The binder covers a largely helical surface of an ECF-subfamily RNA polymerase sigma-70 factor from Oscillospiraceae. Much of this surface is hydrophobic, with a short loop and several polar and charged side chains alongside. A minibinder lays two helices across it.

Target sequence: MNIDLQVIASAKAGNAESFSLLYEQVQDELYKYALYTLGNTHDAEDAVADTFIEAYKGIANLRDDSAFKAWIFRILSVRMKRKVADIIKRKNTLNIEDFISDFTADTDIERETSDKVILLGALNKLSNQERMIVVLSAIQGYTTKEISEMLGCPHGTVSSKLHRALIKMRKMIEMG

Starting binder sequence: MSKKEILKKVFKAFIKSLNETQKFKEGILDNGLEKDEVLQKILEKKEKTTAQLLIKFISLLKKFGFN

All structures and effects on binding here are computed, so they are plausible estimates rather than measurements. Each mutant is made from the template, the best design so far, and compared with it.

## Mutant 1: position 22

Changing Q to R at position 22 is predicted to weaken binding greatly. Q22, in the binder's first helix, hydrogen-bonds to the backbone of target Y142. The longer, charged arginine may fit poorly there, though the mutant cannot be placed reliably on the target.

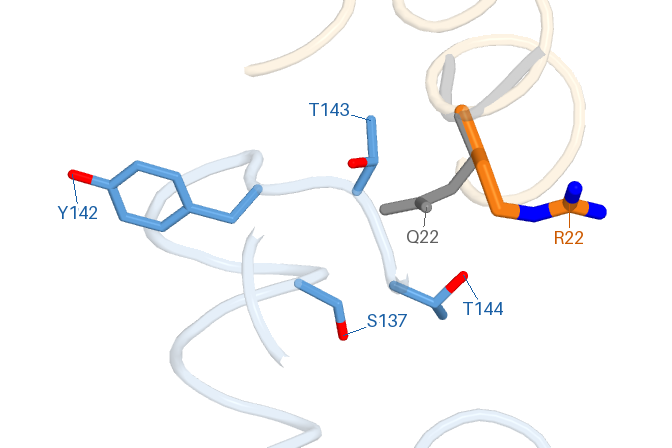
Q to R at position 22, overlaid on the template's pose, with the old side chain gray, the new one orange, and target S137, Y142, T143 and T144 blue. The close-ups each come from a single predicted structure, whose polar contacts are dashed; the discussion ignores those that don't recur across predictions.

## Mutant 2: position 14

F to W at position 14 sharply weakens predicted binding. Binder F14 rests against target A138 and L166. No dependable complex emerges with tryptophan, whose larger ring may not fit that space.

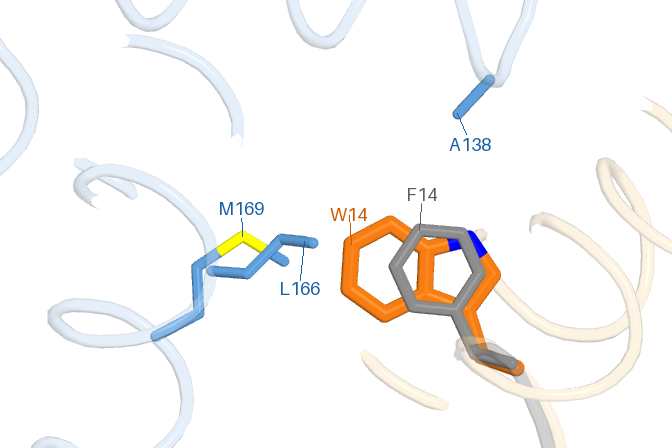
F to W at position 14, overlaid near target A138, L166 and M169.

## Mutant 3: position 47

Predicted binding is much weaker after changing E to D at position 47. E47, in the binder's second helix, lies against target G141. The mutant's placement is uncertain, but aspartate keeps the charge, suggesting that size or shape matters here.

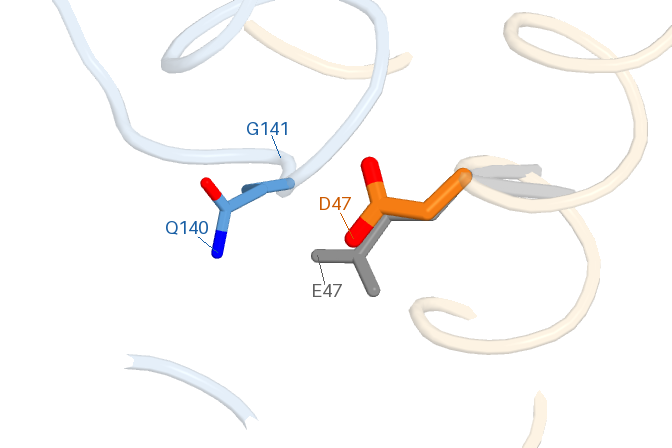
E to D at position 47, overlaid near target Q140 and G141.

## Mutant 4: position 25

K to H at position 25 is expected to weaken binding severely. Binder K25 hydrogen-bonds to the target's G141 backbone, lies along T143 and forms a salt bridge with E146. Histidine, shorter and mostly neutral, probably cannot do all this, and its contacts remain unresolved.

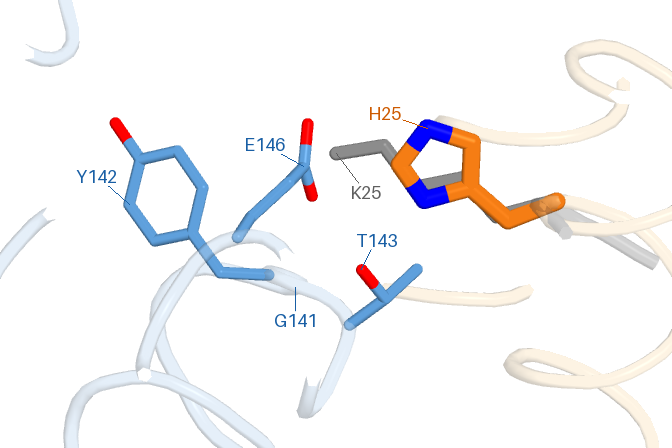
K to H at position 25, overlaid near target G141, T143 and E146.

## Mutant 5: position 18

With L to T at position 18, modelled binding weakens substantially. Binder L18 sits against target S137 and A138. The mutant has no trustworthy pose, but a smaller, polar threonine would plausibly cover them less well.

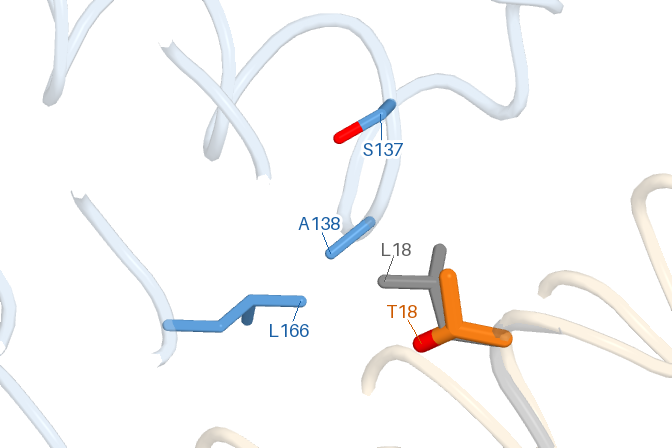
L to T at position 18, overlaid near target S137, A138 and L166.

## Mutant 6: position 12

Changing K to D at position 12 is predicted to strengthen binding greatly. K12, in the binder's first helix, has no lasting contact with the target, whereas D12 forms a salt bridge with target R170. The reversal probably puts an attraction where there may have been repulsion. This mutant becomes the template.

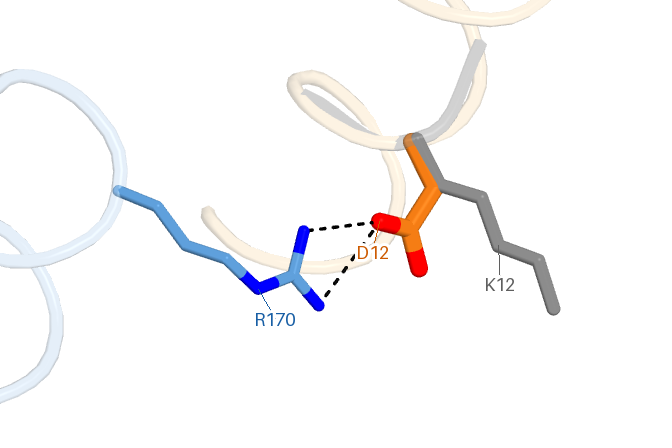
K to D at position 12, with target R170.

## Mutant 7: position 12

D to Y at position 12 leaves predicted binding far weaker. The salt bridge with target R170 gives way to a glancing contact. Both lysine and tyrosine trail aspartate, which points to the negative charge as the useful feature. The template keeps D12.

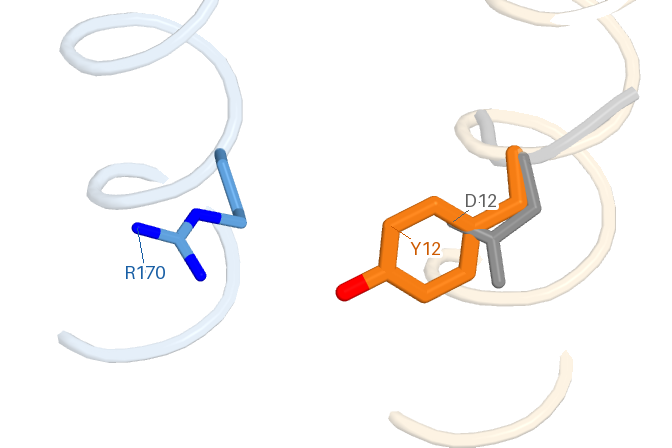
D to Y at position 12, with target R170.

## Mutant 8: position 7

Mutating L to F at position 7 is predicted to weaken binding markedly. Binder L7 leans on target I173. Phenylalanine is also hydrophobic, so its rigid bulk may be the problem, although the modelled complex is too uncertain to tell.

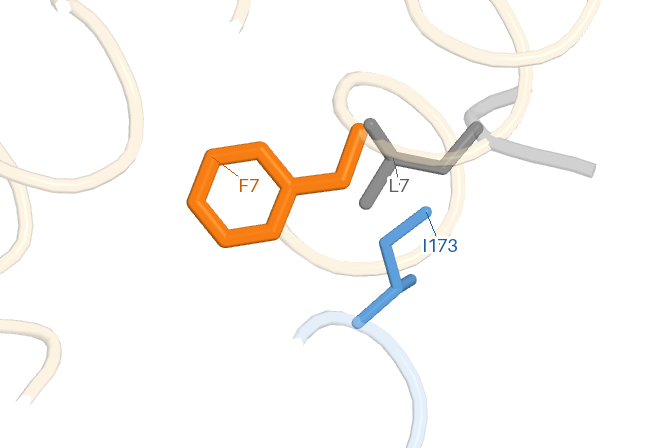
L to F at position 7, with target I173.

## Mutant 9: position 25

K to A at position 25 weakens computed binding drastically. Alanine lacks the reach and charge with which lysine engages target G141, T143 and E146. As with histidine, no clear pose results, suggesting that these contacts help anchor the binder.

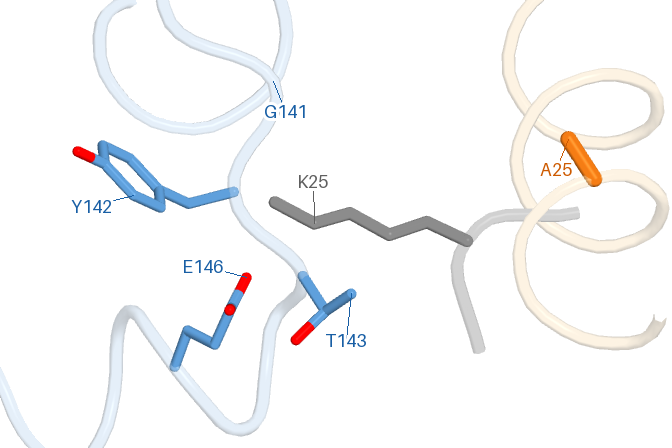
K to A at position 25, overlaid near target G141, T143 and E146.

## Mutant 10: position 8

After K to D at position 8, binding is predicted to be much weaker. Binder K8 lies against target I173, next to the acidic E174. Aspartate might lose that packing and repel E174, but its placement is unreliable.

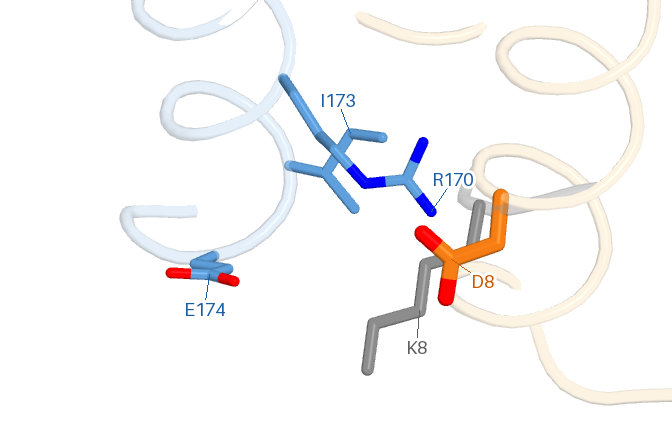
K to D at position 8, with target R170, I173 and E174.

## Mutant 11: position 22

Q to M at position 22 leaves predicted binding about the same. The hydrogen bond to target Y142 is replaced by packing against T143 and T144, and binder L18 gains contact with target L166. These changes may offset one another, and the position seems to accept a neutral, flexible side chain more readily than arginine. The template keeps Q22.

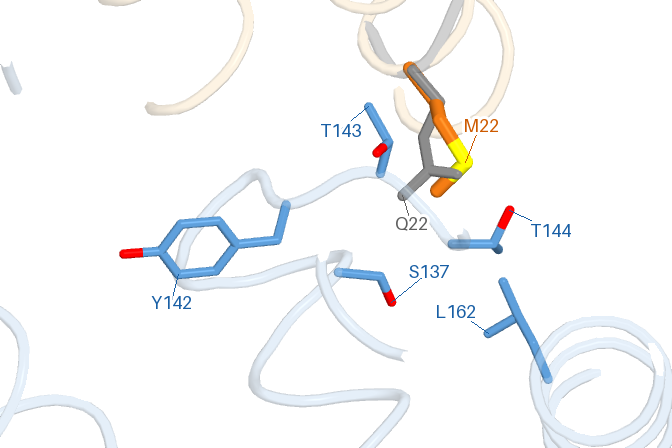
Q to M at position 22, in the mutant's pose, with target Y142, T143 and T144.

## Mutant 12: position 29

Changing L to R at position 29 is predicted to weaken binding sharply. Binder L29 only grazes target T143 and E146. Arginine brushes these and K145 without forming a salt bridge, while binder Q22 loses its hydrogen bond to target Y142. The cost may come from a disturbed fit along the loop.

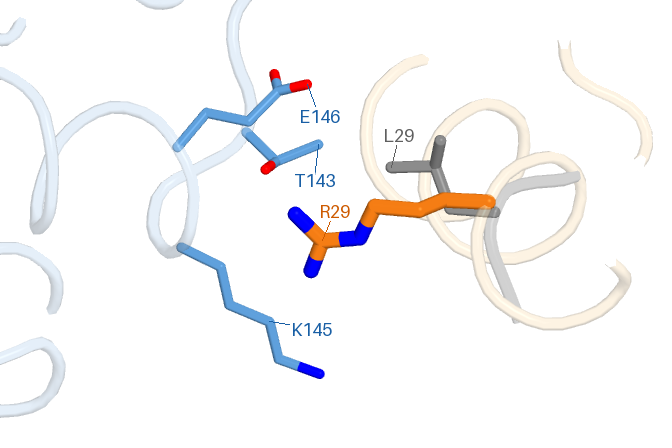
L to R at position 29, with target T143, K145 and E146.

## Mutant 13: position 14

With F to L at position 14, predicted binding weakens greatly. Leucine may underfill the space beside target A138 and L166, though the pose is doubtful. Since the larger tryptophan also fares badly, phenylalanine appears well matched in size.

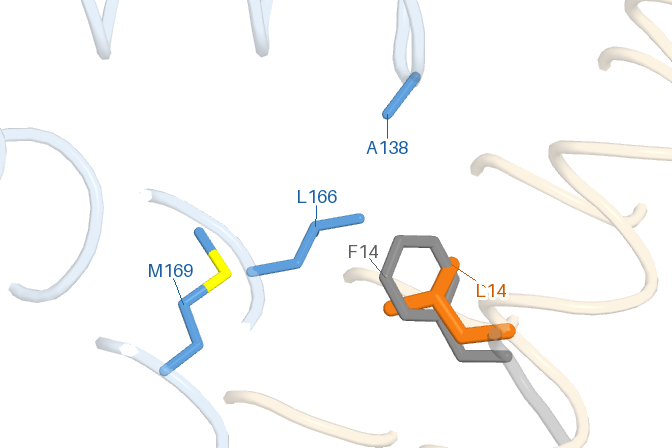
F to L at position 14, with target A138, L166 and M169.

## Mutant 14: position 47

E to I at position 47 is predicted to strengthen binding. Isoleucine meets target G141 as glutamate does, while binder I58 exchanges contact with target L123 for I118. The contacts do not clearly explain the gain, but a nonpolar side chain may be easier to bury against glycine than either acid. I47 joins D12 in the template.

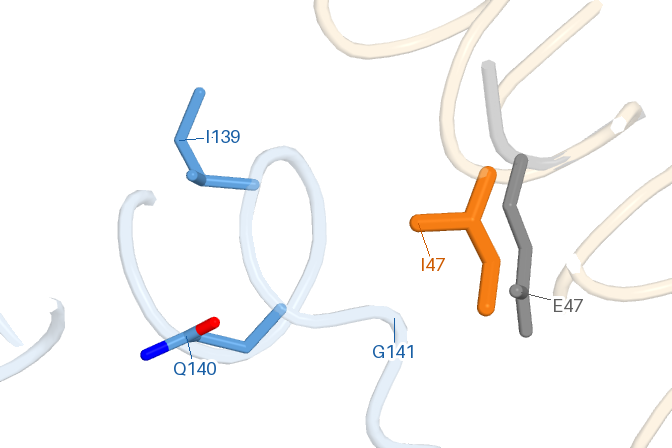
E to I at position 47, with target I139, Q140 and G141.

## Mutant 15: position 50

Mutating T to Y at position 50 severely weakens modelled binding. T50, in the binder's second helix, nestles against target A138. Tyrosine yields no reliable arrangement, perhaps because its ring crowds this close approach.

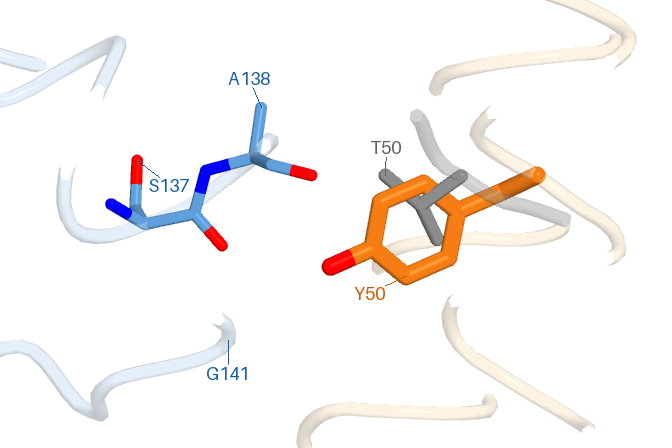
T to Y at position 50, overlaid near target S137, A138 and G141.

## Mutant 16: position 15

With I to V at position 15, predicted binding strengthens. Binder I15 presses on target L166, which valine only skims, and binder L18 gains contact with target L162. Removing one carbon may let the first helix settle more comfortably. V15 is carried into the template.

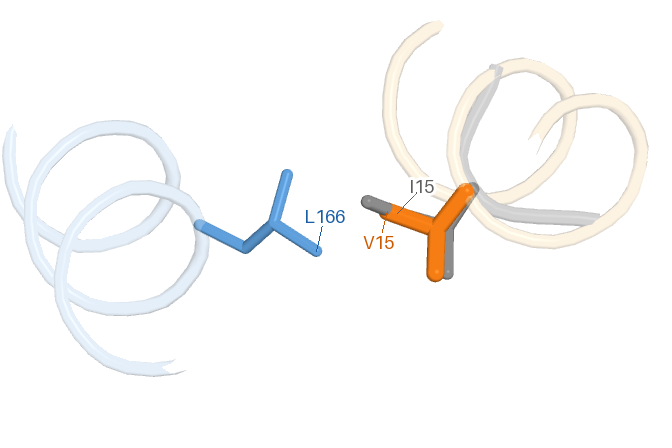
I to V at position 15, with target L166.

## Mutant 17: position 25

K to E at position 25 is expected to weaken binding greatly. Glutamate still touches target T143 and finds a salt bridge with R74, but it loses the G141 hydrogen bond and puts a negative charge beside E146. Binder Q22 also loses its packing against target T143. The new salt bridge apparently cannot compensate.

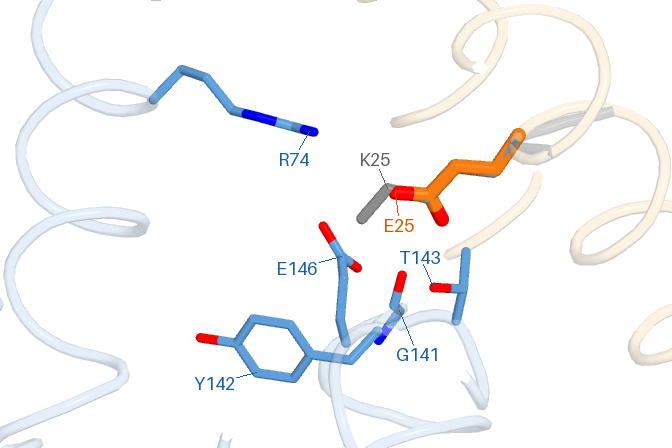
K to E at position 25, in the mutant's pose, with target R74, G141, T143 and E146.

## The best design and what the target wants

Mutant 16 is the best design overall, combining K to D at position 12, I to V at position 15 and E to I at position 47. It is predicted to bind far more strongly than the starting binder.

Final binder sequence: MSKKEILKKVFDAFVKSLNETQKFKEGILDNGLEKDEVLQKILEKKIKTTAQLLIKFISLLKKFGFN

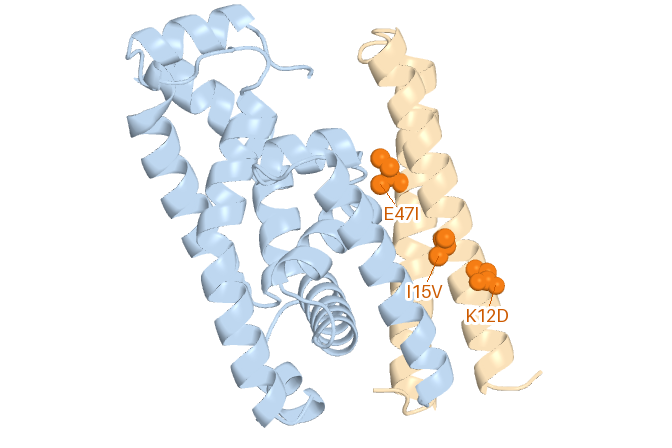
The whole final complex, with the target pale blue, the binder pale orange and the side chains that differ from the start as orange spheres.

The predictions favor a closely fitted hydrophobic core. On the binder's first helix, L7, F11, F14 and L18 cover a surface that includes target A138, L166, M169 and I173. On the second, A51, L54, F57, I58 and L61 meet target residues including L119, I139, M169 and M172, although these binder positions, like F11, are untested. Among the residues compared, the preferred ones are leucine at 7 and 18, phenylalanine at 14, valine at 15, isoleucine at 47 and a compact threonine at 50.

Around that core, the predictions favor aspartate at 12 facing target R170, lysine at 8 near target I173 and E174, and lysine at 25 reaching target G141 and E146. Position 22 takes neutral glutamine or methionine about equally well. They disfavor extra bulk at 7, 14 and 50, smaller side chains at 14 and 18, arginine at 22 or 29, acids at 8 and 47, and every tested replacement of lysine at 25.